# Design review: an antibody Fv against ribosomal protein eL38

The binder covered a surface of eL38, a protein of the eukaryotic large ribosomal subunit, formed by two helical stretches and their adjoining loops. Leucine and isoleucine side chains lay among lysines and arginines, with a pair of prolines at one edge. All structures and binding outcomes here were computational predictions and have not been measured experimentally.

Target sequence: MMHPQKFVQSRPFSPLARGTWSSRTSNKMPRKIEEIKDFLLTARRKDAKSVKIKKNKDNVKFKVRCSRYLYTLVITDKEKAEKLKQSLPPGLAVKELK

Starting Fv: VH: QVQLQESGAGLVKPSETLSLTCGVAGGAIRVVLLSWIRQPPGKGLEWIGEIINPIYQKYNPSLKSRVTISVDTSKSQFSLKLSSVTAADTAVYYCARHEVRDSRSASMLYWGQGTLVTVSS VL: DIQMTQSPSILSASVGDRVTITCRASQSIGSKLAWYQQKPGKAPTLVIYDASSLQSGVPSRFSGTESGTEFTLTISSLQPDDFATYYCQQSYTSPLTFGQGTKLEIK

Co-folded model of the target and the binder:
Amino acid sequence: MMHPQKFVQSRPFSPLARGTWSSRTSNKMPRKIEEIKDFLLTARRKDAKSVKIKKNKDNVKFKVRCSRYLYTLVITDKEKAEKLKQSLPPGLAVKELK
Amino acid sequence: QVQLQESGAGLVKPSETLSLTCGVAGGAIRVVLLSWIRQPPGKGLEWIGEIINPIYQKYNPSLKSRVTISVDTSKSQFSLKLSSVTAADTAVYYCARHEVRDSRSASMLYWGQGTLVTVSS
Amino acid sequence: DIQMTQSPSILSASVGDRVTITCRASQSIGSKLAWYQQKPGKAPTLVIYDASSLQSGVPSRFSGTESGTEFTLTISSLQPDDFATYYCQQSYTSPLTFGQGTKLEIK
């Protein structure tokens, strides 16, 4: 069929899953993003649907939902987390969790 | 259609600050990946740094203490400042905007025409 | 830093030839490799992204392949417009780095 998945983060162990965390990750598990740049690029993807933000005692977690995976970035700096919220694409649905 | 244009002084004296501005037309300047690249005459390309305003900046370690990249969203411009220049900083300077392809891939699809900056007494 | 090594430095060829330019990364970069074409006095233009994906508007005679840390740019039937300098560039990690370039010139 006409839906090739050359760049598809929906499959565990895809060609793009050569990072350090690919060996134990399944498509049910959140995919951890370690850098702000990568998270922002992920949030700009056409298949990015929403972002959920959860403030914990020691960090803030940003989770972007794409077609196949939920990508998570963890920020420990509260001020940096606020700037990250402001850097999200304007058309992306954002929900803050408790 | 996204278009980029560099502007700034073409001649800079040694020890002074090189300052360039890139105007961005036909597209967003916030939340996009923007870069500066340079090319000494007759030589290859060198990445200077990049920015996603307002949270993310990254600079080439070889230039880190001398370089600043910033965005002025009200003017649709982003800028390069390179302090304490020497003759080794003589180059054509390009601004670029990346196109996002996947979560870990962005490529420099849109380039300015480039501007030569000469560092000379 | 990831070093990108291009070969050859200069490639002489005739219109109609099939040419191949090679780029080797000093470590694994996945498919985070782009190819740029640059003509004298002009900015680089994107030819290939993600190692093998053809940029919109680029003629189909251009193609890219990867095998491990080795990447190739192939022009299947060289045209007059293709004489230029070609650069590979990795975007896997900062600092972003370019190969030193391959000058493709008329024989």
């Amino acid at each position: 069929m006409m839906h090739p998945q050359k760049f598809v983060q929906s499959r565990p162990f895809s060609p793009l899953a050569r990072g350090t965390w690919s060996s134990r990750t399944s498509n049910k598990m959140p995919r951890k993003i370690e850098e702000i740049k990568d998270f922002l690029l992920t949030a700009r993807r056409k298949d990015a649907k929403s972002v959920k933000i959860k403030k914990n005692k020691d960090n803030v977690k940003f989770k972007v939902r794409c077609s196949r995976y939920l990508y998570t970035l963890v920020i420990t700096d509260k001020e940096k987390a606020e700037k990250l919220k402001q850097s999200l694409p304007p058309g992306l649905a954002v929900k803050e969790l408790k | 259609q996204v278009q980029l244009q560099e502007s700034g002084a073409g001649l800079v004296k040694p020890s002074e600050t090189l300052s360039l501005t890139c105007g961005v037309a036909g597209g967003a300047i916030r939340v996009v990946l923007l870069s500066w690249i340079r090319q000494p005459p007759g030589k290859g390309l060198e990445w200077i740094g990049e920015i996603i305003n307002p949270i993310y900046q990254k600079y080439n370690p070889s230039l880190k203490s001398r370089v600043t990249i910033s965005v002025d969203t009200s003017k649709s411009q982003f800028s390069l400042k390179l302090s304490s220049v020497t003759a080794a900083d003589t180059a054509v300077y390009y601004c670029a905007r990346h196109e996002v392809r996947d979560s870990r891939s962005a490529s420099m699809l849109y380039w300015g025409q480039g501007t030569l900056v000469t560092v000379s007494s | 830093d990831i070093q990108m090594t291009q070969s050859p430095s200069i490639l002489s060829a005739s219109v109609g030839d099939r040419v191949t330019i090679t780029c080797r990364a000093s470590q694994s970069i996945g498919s985070k490799l782009a190819w740029y074409q640059q003509k004298p006095g002009k900015a680089p233009t994107l030819v290939i992204y993600d190692a093998s994906s053809l940029q919109s508007g680029v003629p189909s005679r251009f193609s890219g392949t990867e095998s491990g840390t080795e990447f190739t740019l192939t022009i299947s039937s060289l045209q007059p417009d293709d004489f230029a300098t070609y650069y590979c560039q990795q975007s896997y990690t900062s600092p972003l780095t370019f190969g030193q370039g391959t000058k493709l010139e008329i024989k």

The prefixes H: and L: mark the binder's heavy and light chains, and residues without a prefix belong to the target. Numbering is sequential along each chain.

In the computed starting structure, CDR-H1 met Arg44, Gln86 and Ser87, CDR-H2 spanned both helices, and CDR-H3 lay against Asp38, Leu41 and Arg44. Each trial was compared with its parent, the best design up to that point.

## 1. L:Ser53→Asn

Against the parent, L:Ser53→Asn likely tied on binding. Neither side chain at this CDR-L2 position made a lasting contact with the target. Elsewhere, H:Asp102 came near the similarly charged Asp47 at no evident cost. The starting design remained the parent.

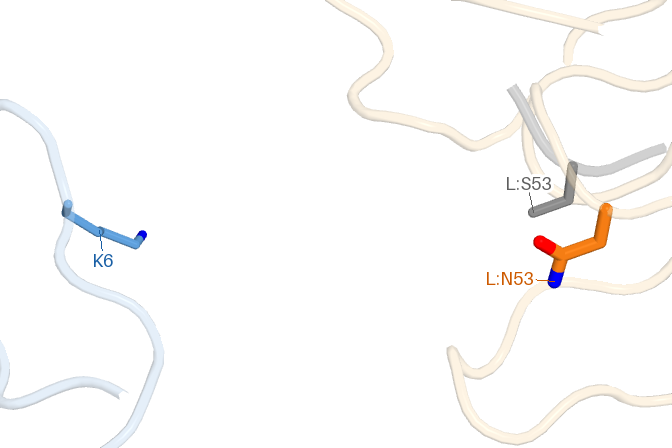
L:Ser53→Asn is shown with target Lys6, with the old side chain in gray, the new one in orange and the target in blue. Only one of the repeated predictions is pictured each time, with dashes for its possible hydrogen bonds; the discussion ignores those that don't recur across predictions.

## 2. H:Tyr56→Asp and H:Ser103→Tyr

Together, H:Tyr56→Asp and H:Ser103→Tyr were predicted to leave the binder less able to bind the target. H:Tyr56 had rested against Lys37, whereas the aspartate touched Ile36 and formed a salt bridge with Lys80. H:Ser103 had grazed Arg45, and its replacement found no stable partner.

The binder shifted, bringing H:Ile52 onto Lys37, separating H:Pro54 from Ser87 and placing H:Glu50 near another acid, Glu35. This trial alone could not assign the loss to either mutation, and neither was kept.

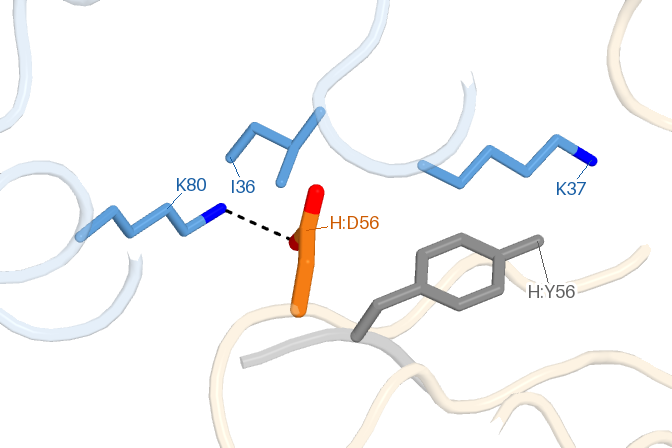
H:Tyr56→Asp is shown with target Ile36, Lys37 and Lys80.

## 3. H:Glu50→Ala

Against the parent, the H:Glu50→Ala variant lost heavily on predicted affinity. The CDR-H2 glutamate had formed a salt bridge with Lys37, and with alanine there the binder could not be placed reliably on the target. That charge pair probably helped anchor the Fv on this basic surface. The glutamate stayed.

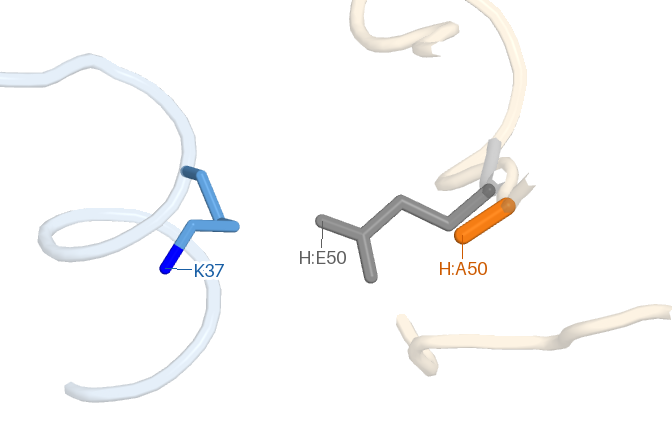
H:Glu50→Ala is shown with target Lys37.

## 4. H:Ile55→Arg and H:Ser103→Lys

With H:Ile55→Arg and H:Ser103→Lys, the binder was expected to bind far worse. H:Ile55 had nestled among Ile36, Lys80, Lys83 and Leu84, while H:Ser103 had only brushed Arg45. The variant had no dependable binding geometry, so its contacts could not be read.

An arginine would plausibly fit poorly in a hydrophobic patch bordered by lysines, and a lysine near Arg45 could add repulsion. The two effects were not separated, and both mutations were dropped.

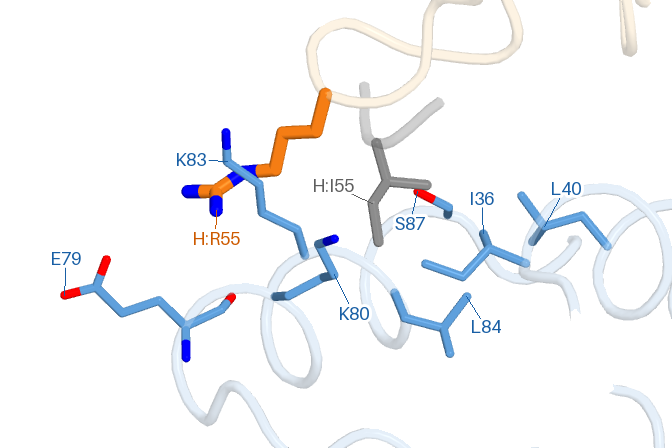
H:Ile55→Arg is overlaid on the parent's pose, among target residues including Ile36, Lys80, Lys83 and Leu84.

## 5. H:Ser103→Gln and L:Ser28→Gln

The pair H:Ser103→Gln and L:Ser28→Gln likely matched the parent on binding. The heavy-chain glutamine gave up serine's marginal contact with Arg45, and the CDR-L1 position had no regular partner before or after. Both sites appeared tolerant of a longer, neutral polar side chain. The parent was unchanged.

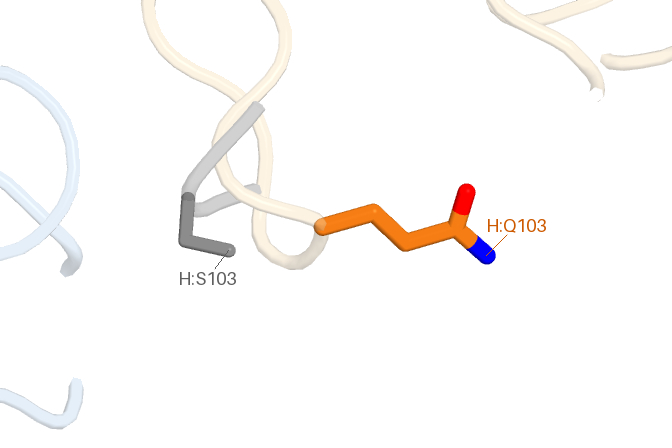
H:Ser103→Gln is shown with the parent overlaid on the new pose and no target residue close enough to draw.

## 6. H:Tyr56→Asp

Alone, H:Tyr56→Asp was predicted to leave the binder about as able to bind as before. Tyrosine's contact with Lys37 again gave way to contact with Ile36 and a salt bridge to Lys80. As the binder moved, L:Lys32 paired with Asp38 and H:Arg97 drew away from Arg44, but H:Glu50 approached Glu35, and H:Pro54 and H:Ile55 each lost some packing.

Gains and losses seemed to cancel, and the tyrosine stayed. By comparison, the loss in trial 2 probably involved H:Ser103→Tyr, by itself or in combination with the aspartate.

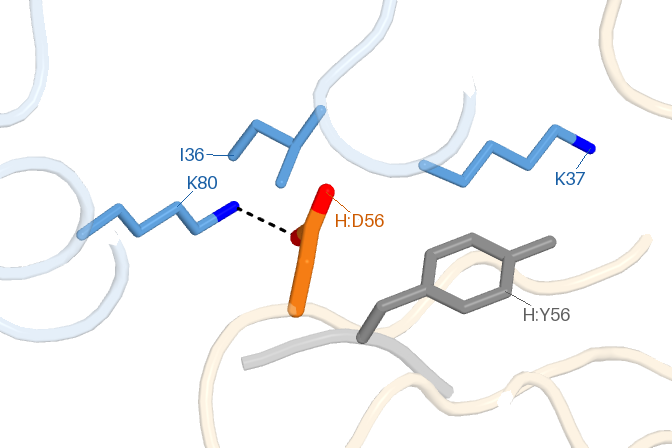
H:Tyr56→Asp appears beside target Ile36, Lys37 and Lys80.

## 7. H:Ile52→Met

Against the parent, the H:Ile52→Met variant roughly tied on computed affinity. Both side chains lay against Leu40, suggesting that this contact could accept either a branched or a flexible hydrophobic partner. The methionine was not carried forward.

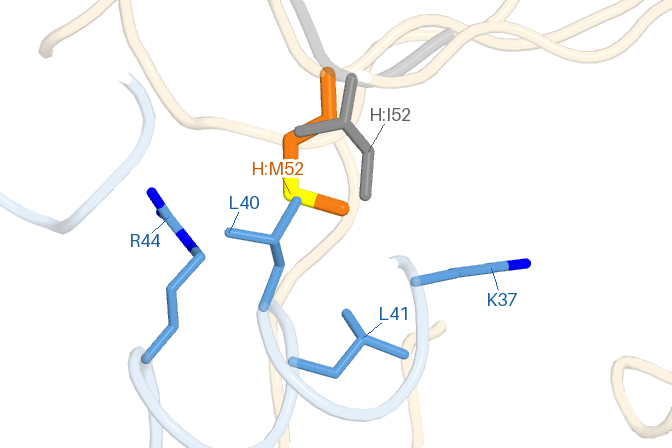
H:Ile52→Met is shown with target Lys37, Leu40, Leu41 and Arg44.

## 8. H:Ser103→Gly

With H:Ser103→Gly, the binder was expected to bind about equally well. Glycine skimmed Arg45 just as serine had, so the hydroxyl apparently contributed little at this CDR-H3 position. The parent kept its serine.

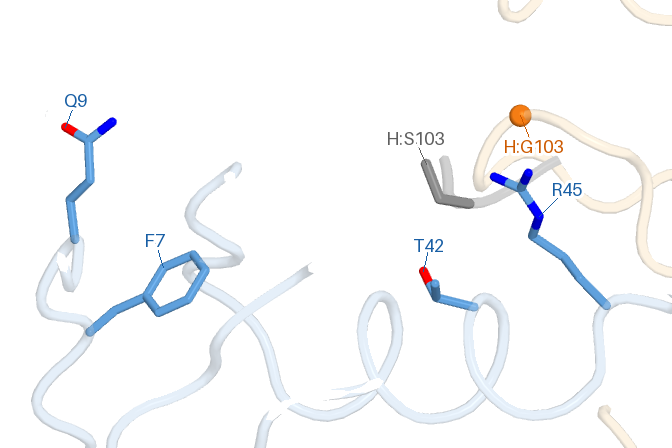
H:Ser103→Gly is shown with target Phe7, Gln9, Thr42 and Arg45.

## 9. H:Val31→Thr

Against the parent, H:Val31→Thr likely won on binding. The CDR-H1 valine had touched Ser87 and hydrogen-bonded to Arg44 through its backbone. Threonine also bonded to Arg44 and extended the packing to Leu88. Elsewhere, H:Pro54 gained contact with Lys83, and H:Asp102 moved near Asp47.

Threonine has nearly valine's shape but replaces a methyl with a hydroxyl, which may have been more comfortable beside the arginine. This variant became the parent.

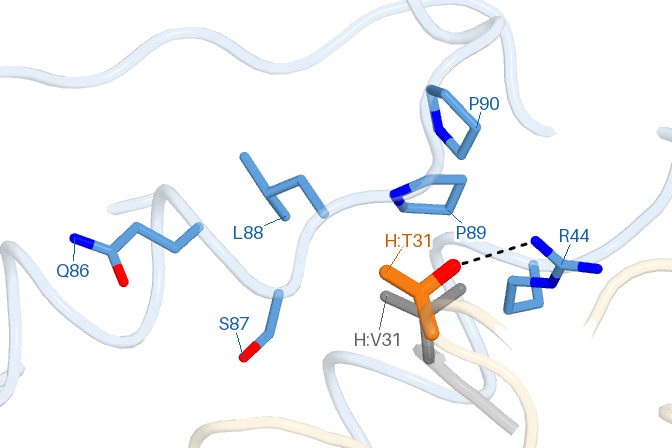
H:Val31→Thr is shown with target Arg44 and the stretch from Gln86 to Pro90.

## 10. H:Thr31→Glu

H:Thr31→Glu was predicted to leave the binder less able to bind the target. Glutamate held Arg44 through a backbone hydrogen bond and lay along Leu88, Pro89 and Pro90, giving up threonine's contact with Ser87. H:Arg97 was no longer close to Arg44, but any relief was insufficient.

The glutamate formed no salt bridge, and an unpaired charge against a nonpolar loop was a plausible cost. The threonine design remained the parent.

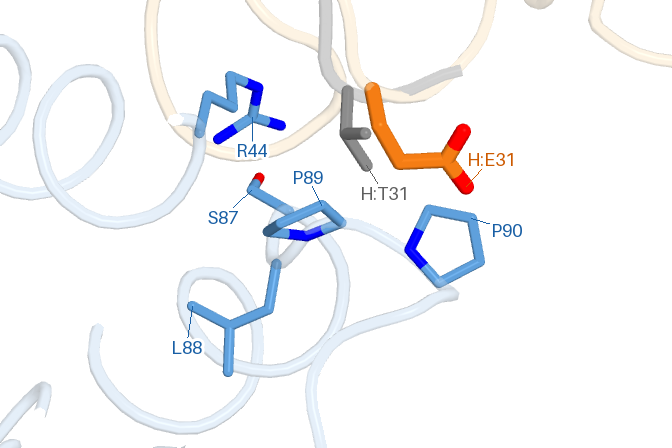
H:Thr31→Glu is shown with target Arg44 and Ser87 through Pro90, with the parent overlaid on the new pose.

## 11. H:Pro54→Tyr and H:Ile55→Trp

The variant carrying H:Pro54→Tyr and H:Ile55→Trp lost to the parent by a wide margin on predicted affinity. Proline had contacted Lys83, Gln86 and Ser87, of which tyrosine retained only Lys83. Tryptophan kept isoleucine's packing partners, added Leu40 and Ser87, and still hydrogen-bonded to Ser87.

H:Val32 and H:Ile52 gained contacts, but in CDR-H3, H:Val100 left Arg44 and H:Ala106 left Leu41. The added bulk may have disturbed the wider fit, although neither aromatic residue could be blamed separately. Both were discarded.

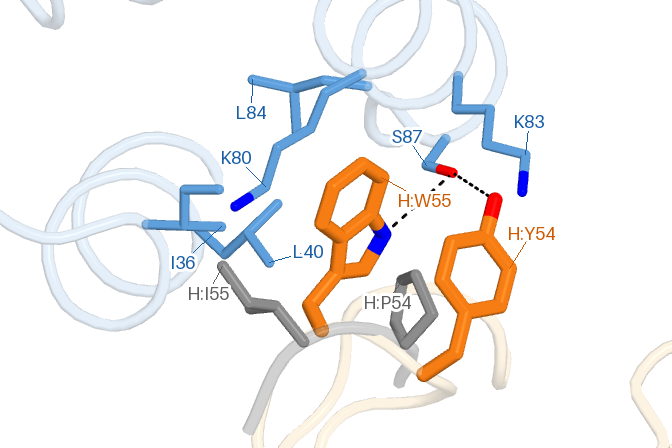
H:Pro54→Tyr and H:Ile55→Trp are shown with target Ile36, Leu40, Lys80, Lys83, Leu84 and Ser87, with the parent overlaid on the new pose.

## 12. H:Thr31→Gly

With H:Thr31→Gly, the binder was expected to bind the target better. Glycine surrendered the hydrogen bond to Arg44 and made only glancing contact with Arg44, Ser87, Leu88 and Pro89. Its neighbor H:Arg30, however, gained a hydrogen bond to the Leu88 backbone and settled against Pro90, while H:Arg104 contacted Asp38.

Removing the side chain probably gave CDR-H1 the room or flexibility to seat H:Arg30 more closely, outweighing the local losses. The glycine was carried forward.

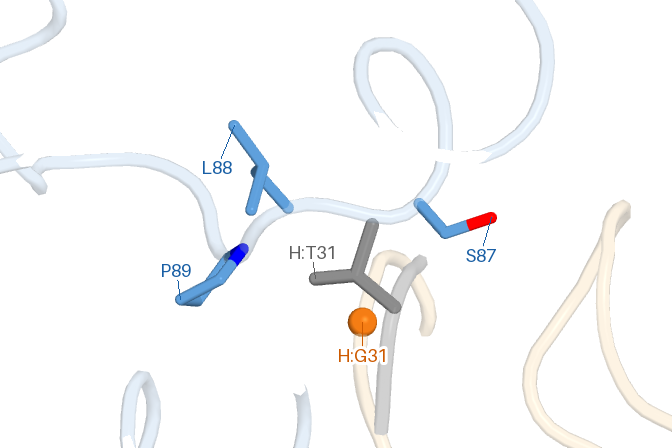
H:Thr31→Gly is shown with target Ser87, Leu88 and Pro89, with the parent overlaid on the new pose.

## 13. H:Ile55→Val and H:Arg104→Gly

Together, H:Ile55→Val and H:Arg104→Gly likely beat the parent on binding. Valine no longer reached Lys80 but preserved the packing against Ile36, Lys83, Leu84 and Ser87, along with the backbone hydrogen bond to Ser87. H:Arg104 had lain against Ile33 and Asp38, whereas glycine lightly touched Leu41 and Arg45.

The binder shifted, and the H:Arg30 backbone gained a hydrogen bond to Arg44. Less bulk and less positive charge may have eased the approach to this basic surface, but neither mutation was tested alone. Both entered the parent.

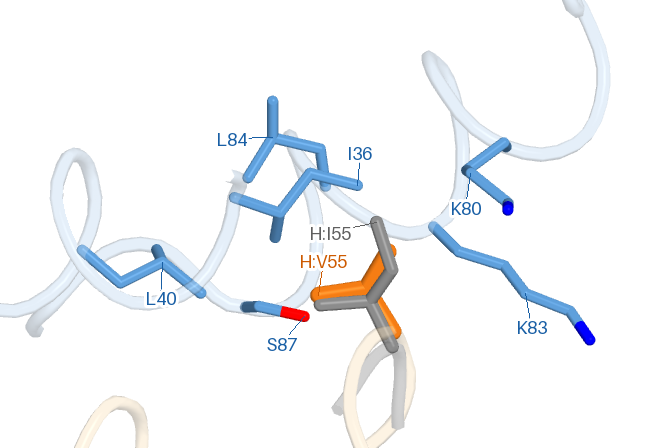
H:Ile55→Val is shown with target Ile36, Leu40, Lys80, Lys83, Leu84 and Ser87.

## 14. H:Pro54→Thr

H:Pro54→Thr was predicted to leave binding about the same. Proline had rested on Lys83, Gln86 and Ser87, while threonine scarcely reached Lys83. H:Asn53 and H:Val55 lost their backbone hydrogen bonds to Ser87, and the valine also lost its packing there. New packing of H:Ile52 against Lys37 and H:Asn53 against Ser87 may have compensated. The proline was retained.

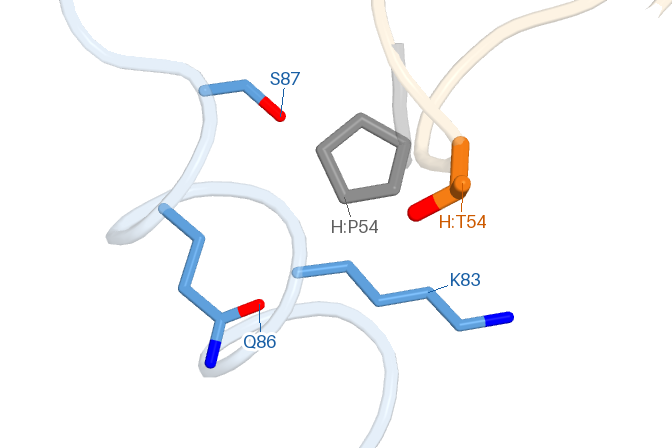
H:Pro54→Thr is shown with target Lys83, Gln86 and Ser87.

## 15. H:Arg101→Tyr

The H:Arg101→Tyr variant came out about level with the parent on modeled affinity. Either side chain only grazed Arg45, consistent with a peripheral position. The binder shifted and lost the hydrogen bond from the H:Arg30 backbone to Arg44, without an evident penalty. The mutation was not adopted.

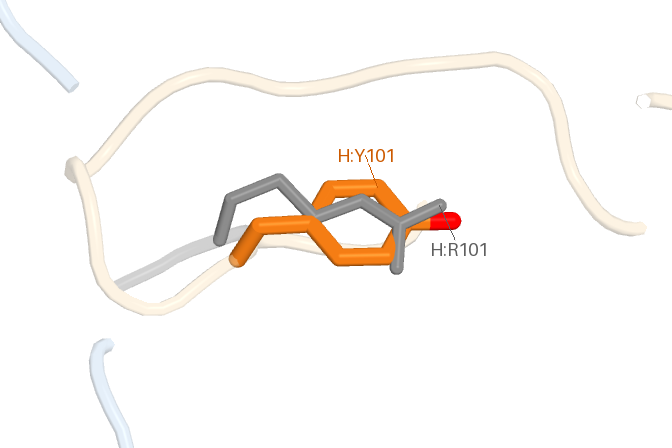
H:Arg101→Tyr is shown with no target residue near enough to draw.

## 16. H:Leu34→Phe

With H:Leu34→Phe, the binder was expected to bind about as well as the parent. Neither residue consistently touched the target. Nearby in CDR-H1, H:Gly31 gained a backbone-to-backbone hydrogen bond with Ser87 as the H:Arg30 backbone lost its bond to Arg44, apparently an even exchange. The leucine stayed.

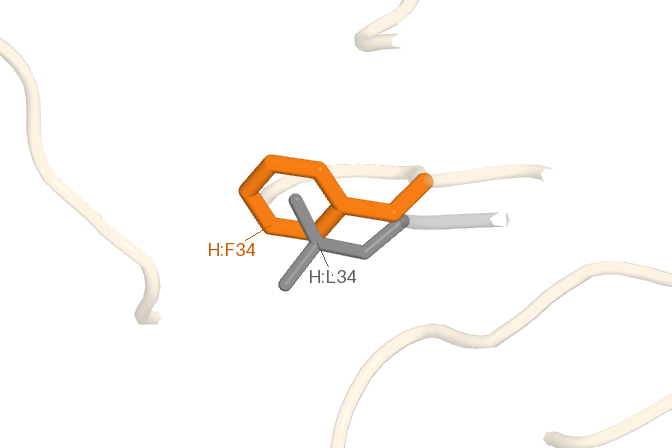
H:Leu34→Phe is shown without target residues, none being within drawing range.

## 17. H:Arg30→Phe

Against the parent, H:Arg30→Phe likely lost on binding. Arginine had hydrogen-bonded to the backbones of Gln86 and Leu88, bonded to Arg44 through its own backbone, and leaned on Pro90. Phenylalanine preserved only the proline contact. Its ring cannot donate hydrogen bonds to backbone carbonyls, which probably explained the loss. The arginine was kept.

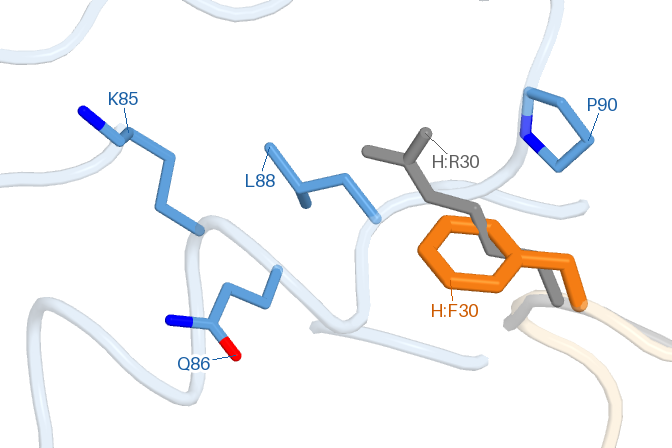
H:Arg30→Phe is shown with target Lys85, Gln86, Leu88 and Pro90.

## Final design and target preferences

The best design was the variant from trial 13, predicted to bind far better than the start. It differed from the starting sequence by H:Val31→Gly, H:Ile55→Val and H:Arg104→Gly.

Final Fv: VH: QVQLQESGAGLVKPSETLSLTCGVAGGAIRGVLLSWIRQPPGKGLEWIGEIINPVYQKYNPSLKSRVTISVDTSKSQFSLKLSSVTAADTAVYYCARHEVRDSGSASMLYWGQGTLVTVSS VL: DIQMTQSPSILSASVGDRVTITCRASQSIGSKLAWYQQKPGKAPTLVIYDASSLQSGVPSRFSGTESGTEFTLTISSLQPDDFATYYCQQSYTSPLTFGQGTKLEIK

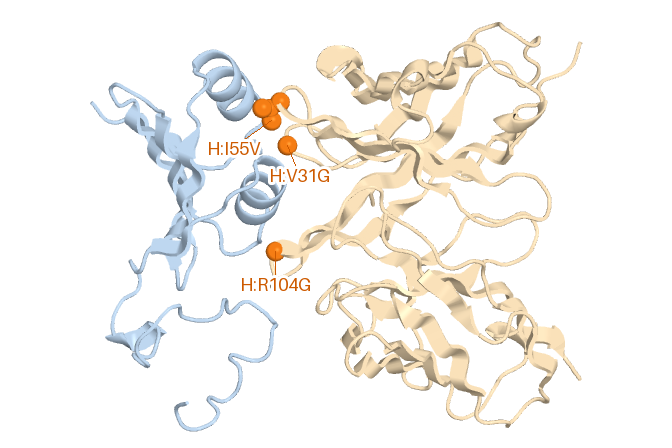
The final complex is shown with the target in pale blue, the binder in pale orange and the side chains that differ from the start as orange spheres.

The predictions favored a heavy-chain interface with polar anchors: an acid at H:Glu50 facing Lys37, and a long hydrogen-bond donor at H:Arg30 reaching the Gln86 and Leu88 backbones. At H:31, glycine was preferred to threonine, and threonine to either valine or glutamate.

Between the anchors, the models favored modest hydrophobic side chains. Isoleucine or methionine served at H:52 against Leu40. Isoleucine or valine fitted H:55 against Ile36 and Leu84, with valine preferred when paired with H:Gly104. H:Leu33, H:Val100 and H:Ala106 covered Leu41, though none was varied. The light-chain mutations and those at H:101 and H:103 offered no predicted gain.

The predictions argued against removing either anchor or placing glutamate at H:31. On the less direct evidence of paired mutations, they also disfavored large aromatics at H:54 and H:55, added positive charge at H:55 and H:103, and tyrosine at H:103 alongside H:Asp56.